Designing a nanobody against a gammaproteobacterial DNA-binding protein

The target was a DNA-binding protein from Gammaproteobacteria, or possibly one domain of it.

Target sequence: MMAGEIFRLLAKGIHPETGELLPPASVVHTPEAIRLLFALAEEFSSVNFSAVKRQEKVKLTPEERREKNRAEGRPGNAYLPWSEEQKQELIALFRQGHSVSDLAGLCERSPRSIAMQLEKQALITAEQAAAFS

Starting nanobody (VHH): AVQLQASGGGFVQPGGSLRLSCAASGFTFSTYSMGWFRQAPGKEREFVSYISSSGGAAYYEDSVKGRFTISRDNSKNTVYLQMNSLRAEDTATYYCAAAEEFGLKPPRYKYWGQGTQVTVSS

This is the structural model for those sequences.
């Protein structure tokens, strides 16, 4: 993923790794932050973020993250990374005809997060994924 | 200490019904998804049913779909399996298990109950 795409997603209030909406209280929703993030997206449009050292985040255990998600009315696994096993199970269930909405319920993730994962796996088009904003 | 106590098993004739219960303690039940597995002697433990942590989504193995219903009551820290139209092939020890995320395979499940025996015979 290019660094410009990450900044553009953040400017839209979207978590770059999970596809979930960022919390309403996040500073990324301020007009100044949005303007800066779009400017950075232009400046770093050709930078490959996968080659940049990952910054350390505030670390909640998975259980603590799930508790916070529940308290704030979000899907239980919001903001948790996808394991390879989860991706494989998602793909298999989608090919069996389960809808994005069904899979969102089973995986306890937003429909947008499911659609982003399916798009990354080339199971739906970007246009189809965009319908779950 | 974490405990999952399964109960409600027994002997029943083909076509009969049983309701299994699994009482949980020692962890935050409402943040865990729950599953039922079963194991017949000499066989591997197999998936039966799953319910999300909120109770809003459920999934069933094909051979039990339409006959079994999983449910949960987070206020009582309990998951249930209603088994209708029981068949001889449903004979097994039934285990409840807790997982942090959706999964169809035993290694996905962090906590396991001791099981309850279900025997279906004429």
């Amino acid at each position: 993923m290019m660094a410009g795409e990450i900044f553009r997603l953040l400017a839209k209030g979207i978590h770059p790794e999970t596809g979930e909406l960022l919390p309403p209280a996040s500073v990324v929703h301020t007009p100044e932050a949005i303007r800066l993030l779009f400017a950075l997206a232009e400046e770093f449009s050709s930078v490959n973020f996968s080659a940049v050292k990952r910054q350390e985040k505030v670390k909640l255990t998975p259980e603590e993250r799930r508790e916070k998600n529940r308290a704030e009315g979000r899907p239980g696994n919001a903001y948790l990374p996808w394991s390879e096993e989860q991706k494989q199970e998602l793909i298999a269930l989608f090919r069996q005809g389960h809808s994005v909405s069904d899979l969102a319920g089973l995986c306890e993730r937003s429909p947008r997060s499911i659609a982003m994962q399916l798009e990354k796996q080339a199971l739906i088009t970007a246009e189809q994924a965009a319908a779950f904003s | 200490a974490v405990q999952l106590q399964a109960s409600g098993g027994g002997f029943v004739q083909p076509g009969g019904s049983l309701r299994l219960s699994c009482a949980a303690s020692g962890f935050t039940f409402s943040t865990y998804s729950m599953g039922w597995f079963r194991q017949a002697p000499g066989k591997e433990r197999e998936f039966v049913s799953y319910i999300s942590s909120s109770g809003g989504a459920a999934y069933y193995e094909d051979s039990v779909k339409g006959r079994f219903t999983i449910s949960r009551d987070n206020s009582k820290n309990t998951v249930y399996l209603q088994m209708n139209s029981l068949r001889a092939e449903d004979t097994a020890t039934y285990y409840c298990a807790a997982a942090e995320e959706f999964g169809l395979k035993p290694p996905r499940y962090k906590y396991w109950g001791q099981g309850t025996q279900v025997t279906v015979s004429s």

The target's site lay mostly on helices. It combined a charged stretch (Glu63, Arg66, Glu67, Arg70), a polar, acidic group (Glu85, Gln86, Glu89) and a hydrophobic patch (Leu93, Leu106) bordered by Gln96 and Gly105. Loops supplied Asn77, His98 and Glu108.

All structures and outcomes described here were predicted by a model, and none was measured. Residues are numbered sequentially along each chain, without an antibody scheme. Every mutation was made in the binder's running best, initially the starting design.

1. With A57K in CDR2, the mutant was predicted to bind far worse. The binder's Ala57 had rested against the target's Gly105 and Leu106, whereas the lysine mutant could not be placed reliably. A long, charged side chain probably did not fit so close to the helix.

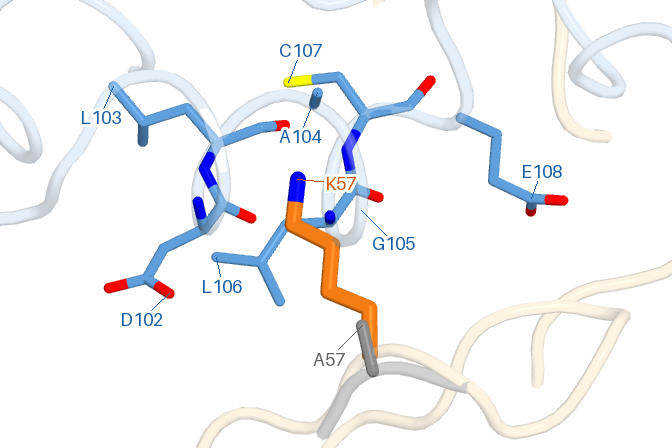
A57K laid onto the earlier pose, with the old side chain gray, the new one orange and target residues, including Gly105 and Leu106, blue. Throughout, dashed lines are the polar contacts of just the one model drawn; a bond that most other predictions lack is treated as absent in the text.

2. S52T, also in CDR2, made the modelled interface deteriorate. Like serine, threonine lay against the target's Glu108, and it also reached Leu106, but the binder's Ser53 lost its backbone hydrogen bond to Glu108. The added methyl group may have nudged the loop out of position.

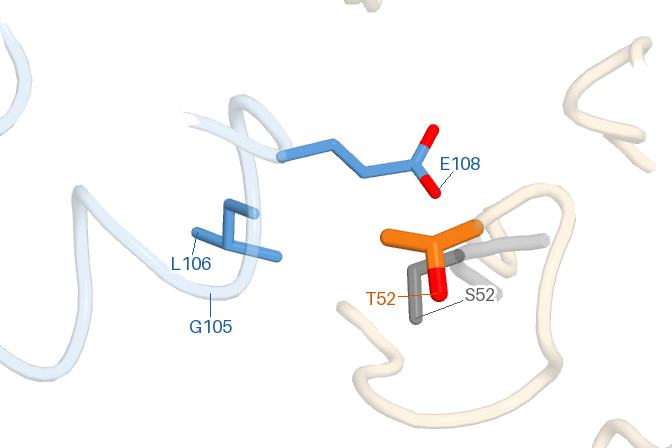
S52T beside the target's Gly105, Leu106 and Glu108.

3. The CDR3 mutant E100H was predicted to bind better and became the running best. Glutamate had formed a salt bridge with the target's Arg66 but sat near the negative charge of Glu63. Histidine gave up that bridge, still touched and hydrogen-bonded to Arg66, and added a backbone hydrogen bond to the target's Asn77. Relief from charge repulsion plausibly contributed.

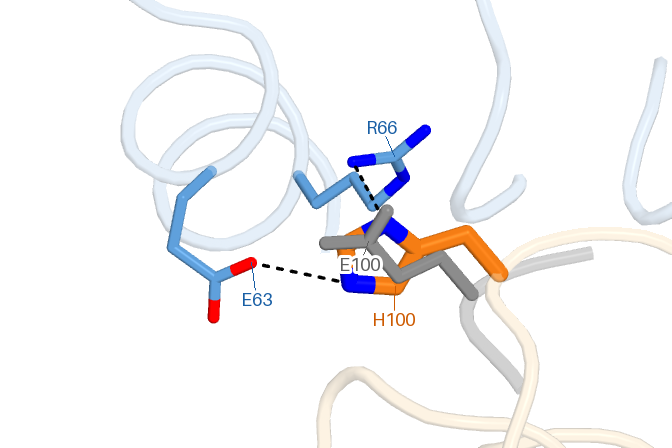
E100H with the target's Glu63 and Arg66.

4. The modelled interface deteriorated sharply with Y59N in CDR2. Tyrosine had covered the target's Leu93, His98 and Leu106, while asparagine only grazed the latter two. In this setting, the shorter side chain apparently offered nothing to replace the ring's packing. A new contact between the binder's Arg108 and the target's Gln86 did not compensate.

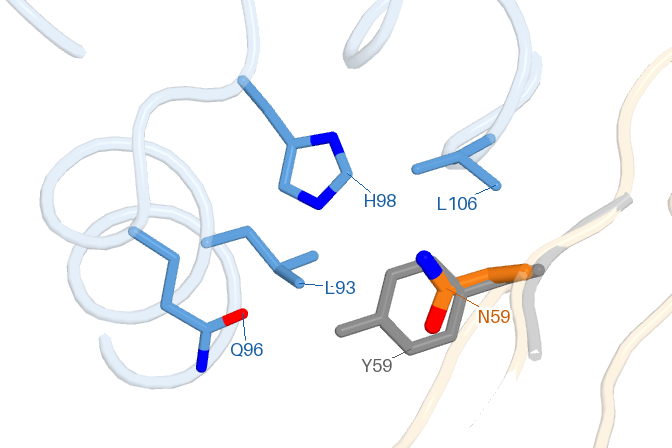
Y59N among the target's Leu93, Gln96, His98 and Leu106.

5. S52Y in CDR2 was predicted to bind far worse. Serine had sat against the target's Glu108, and with tyrosine no dependable arrangement of the complex emerged. Together with S52T, this suggested little room for anything larger than serine.

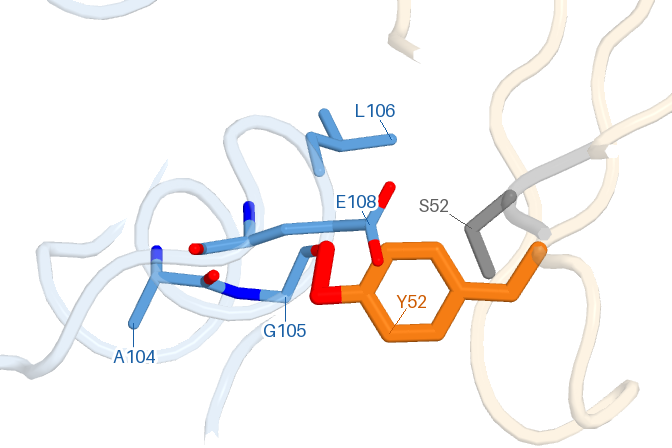
S52Y near the target's Gly105, Leu106 and Glu108.

6. Y32F in CDR1 left predicted binding essentially unchanged and was not kept. Either ring merely brushed the target's Glu63, so the hydroxyl seemed dispensable. The binder's Ser30 gained a backbone hydrogen bond to the target's Arg70, without evident benefit.

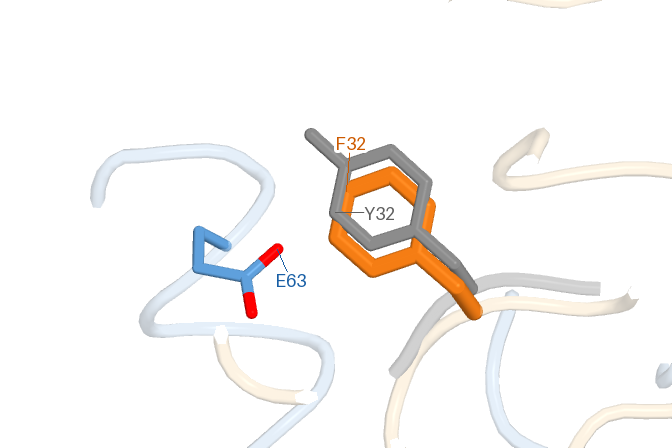
Y32F beside the target's Glu63.

7. With S53H in CDR2, the modelled interface improved, making S53H+E100H the running best. Serine's hydrogen bonds to the target's Glu108 gave way to a histidine ring lying against Arg70. New hydrogen bonds joined the binder's Thr31 backbone, Tyr59 and His100 to the target's Arg70, Gln96 and Glu67, respectively. Meanwhile, the binder's Tyr50 lost its hydrogen bond to the target's Leu106 backbone, Ser52 its contact with Glu108, and Ala57 its contact with Gly105. The gain probably reflected this wider rearrangement as well as the ring's fit against arginine.

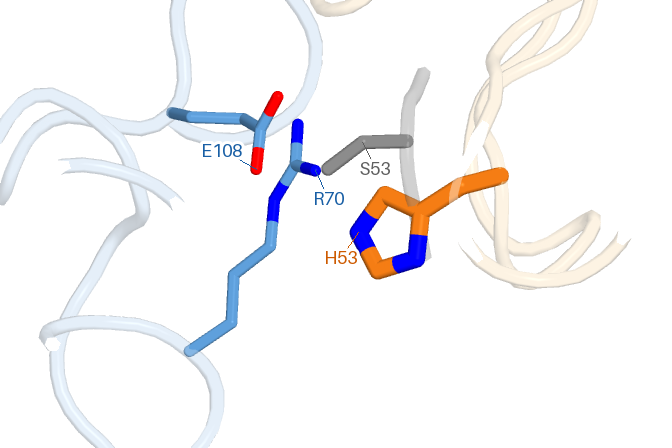
S53H with the target's Arg70 and Glu108.

8. Predicted binding was far worse for E101V in CDR3. Glutamate had made a salt bridge to the target's Arg66 and hydrogen bonds to Asn77 and Gln86. Valine still touched Arg66, but its nonpolar side chain could supply none of those bonds, which likely explained the loss.

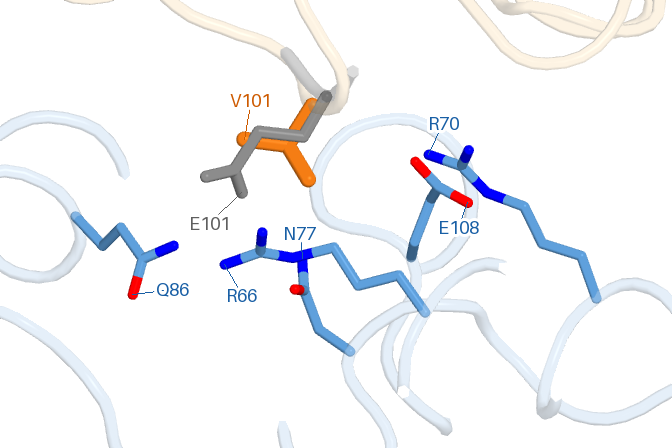
E101V among target residues including Arg66, Asn77 and Gln86.

9. The CDR2 mutant Y59W was predicted to bind worse. Tryptophan preserved tyrosine's contacts with the target's Leu93, His98 and Leu106 but lacked its hydrogen bond to Gln96. A larger ring was apparently no substitute for a well-placed polar group.

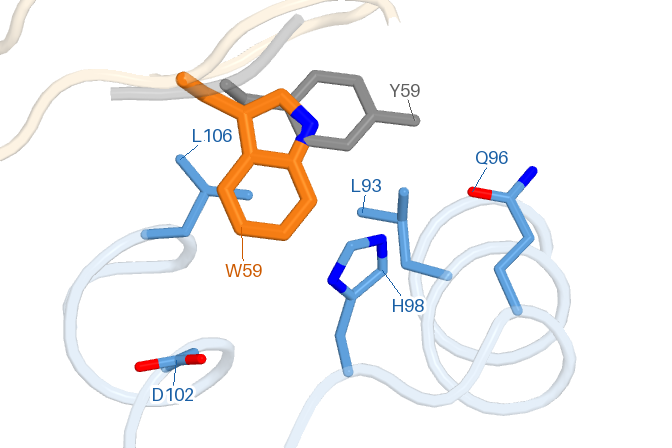
Y59W near the target's Leu93, Gln96, His98 and Leu106.

10. K110A in CDR3 caused the modelled interface to deteriorate. Lysine had formed a salt bridge with the target's Glu63, whereas alanine made no consistent contact. The binder's His100 also lost its packing and hydrogen bond with the target's Glu67, so some of the cost may have been indirect.

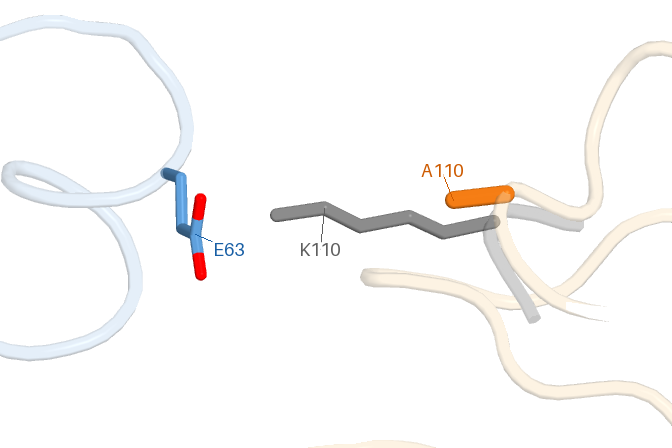
K110A beside the target's Glu63.

11. E101W in CDR3 was predicted to bind far worse. Tryptophan leaned on the target's Arg66 and Gln86 but lost glutamate's salt bridge and hydrogen bonds, and the binder's Arg108 no longer nestled against the target's Glu85. As with valine, packing seemed unable to replace the polar network.

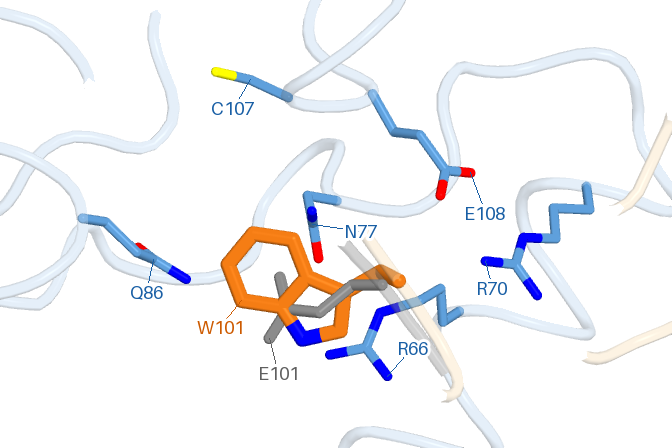
E101W among target residues including Arg66, Asn77 and Gln86.

12. When Y59N was made on S53H+E100H, the modelled interface improved, and the mutation joined the running best. Asparagine gave up tyrosine's hydrogen bond to the target's Gln96 but formed one to His98 and stayed against Leu93 and Leu106. The binder's Ala57 settled onto the target's Gly105 and Leu106, and its Tyr60 backbone bonded to Gln96, although its Lys110 lost the bridge to Glu63. Only S53H distinguished this design from mutant 4, suggesting that His53 repositioned CDR2 in a way that suited asparagine. A mutation's effect can reverse with its background.

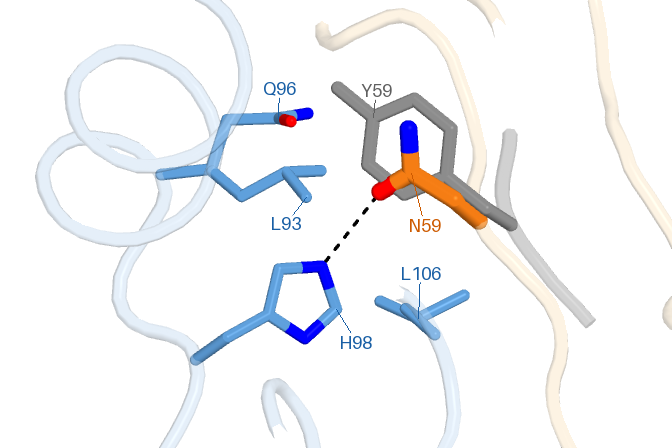
Y59N with the target's Leu93, Gln96, His98 and Leu106.

13. K105R in CDR3 made no appreciable difference to predicted binding and was not carried forward. Lysine had scarcely reached the target's Glu85, while arginine formed a salt bridge with it. The cost of stripping water from both charges may have offset their attraction.

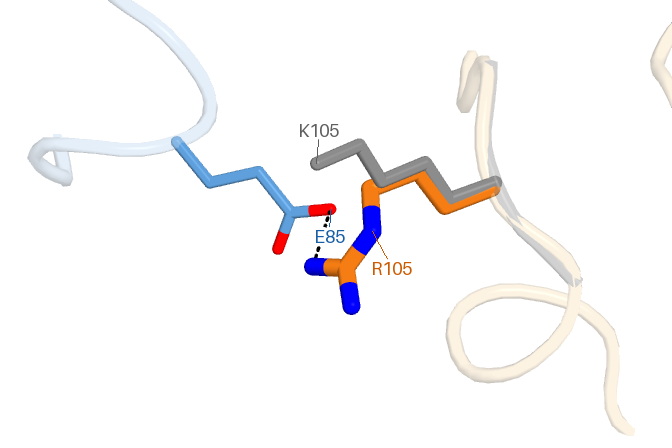
K105R beside the target's Glu85.

14. The modelled interface deteriorated with E101D in CDR3. Aspartate retained glutamate's bonds to the target's Arg66, Asn77 and Gln86, but its charge now lay near the target's Glu108. Repulsion probably caused the loss, and the preserved network may explain why it was milder than with valine or tryptophan.

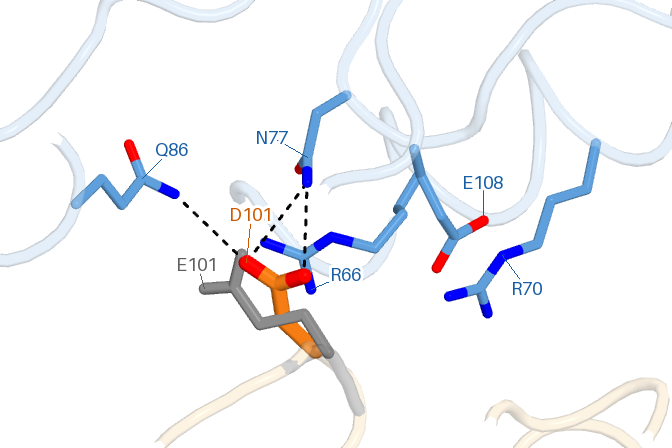
E101D among the target's Arg66, Asn77, Gln86 and Glu108.

15. G103R in CDR3 was predicted to bind far worse. Glycine had lightly touched the target's Glu89, whereas arginine found no stable partner and the binder shifted. Its Asn59 left the target's Leu93, and its Tyr60 and Asp62 lost their hydrogen bonds to Gln96. The loop may have needed glycine's small size or backbone freedom.

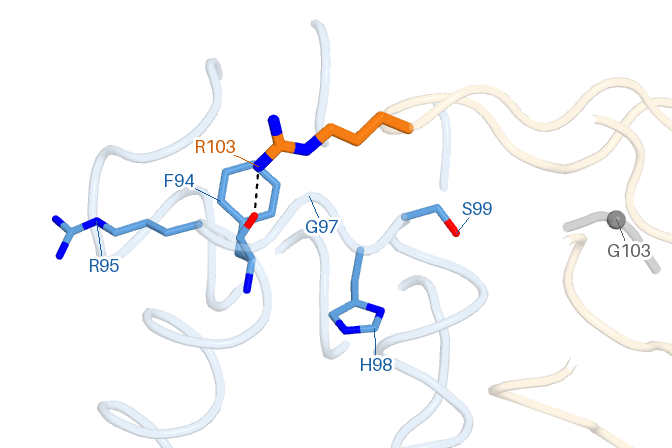
G103R, with the old binder laid onto the new pose, near the target's Phe94, Arg95, Gly97, His98 and Ser99.

The overall best was S53H+Y59N+E100H, which had a confidently modelled interface and was predicted to bind far better than the starting design.

Final sequence: AVQLQASGGGFVQPGGSLRLSCAASGFTFSTYSMGWFRQAPGKEREFVSYISHSGGAANYEDSVKGRFTISRDNSKNTVYLQMNSLRAEDTATYYCAAAHEFGLKPPRYKYWGQGTQVTVSS

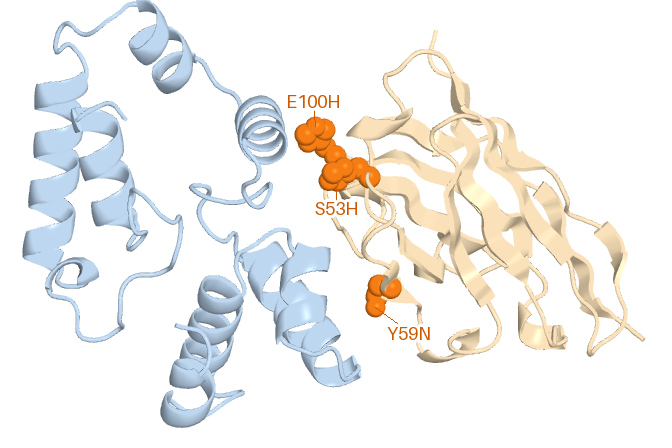
The whole final complex, with the target pale blue, the binder pale orange and the side chains changed by S53H+Y59N+E100H as orange spheres.

Against the target's charged stretch, the predictions favored histidines at binder positions 53 and 100, the former on Arg70 and the latter among Glu63, Arg66 and Glu67. Binder position 101 did best as glutamate, with the charge and length to link the target's Arg66, Asn77 and Gln86. The target's leucine patch was covered by the binder's Tyr50, Ala57, Asn59 and Phe102, with asparagine favored only alongside His53. The binder's Arg108 paired with the target's Glu85 and Glu89, though it was never varied, and neither were Tyr50 and Phe102.

The predictions also favored keeping the binder's Lys110 and its small Ser52, Ala57 and Gly103. They disfavored extra bulk at those small positions, nonpolar replacements at 101, and acidic groups placed close to the target's Glu63 or Glu108.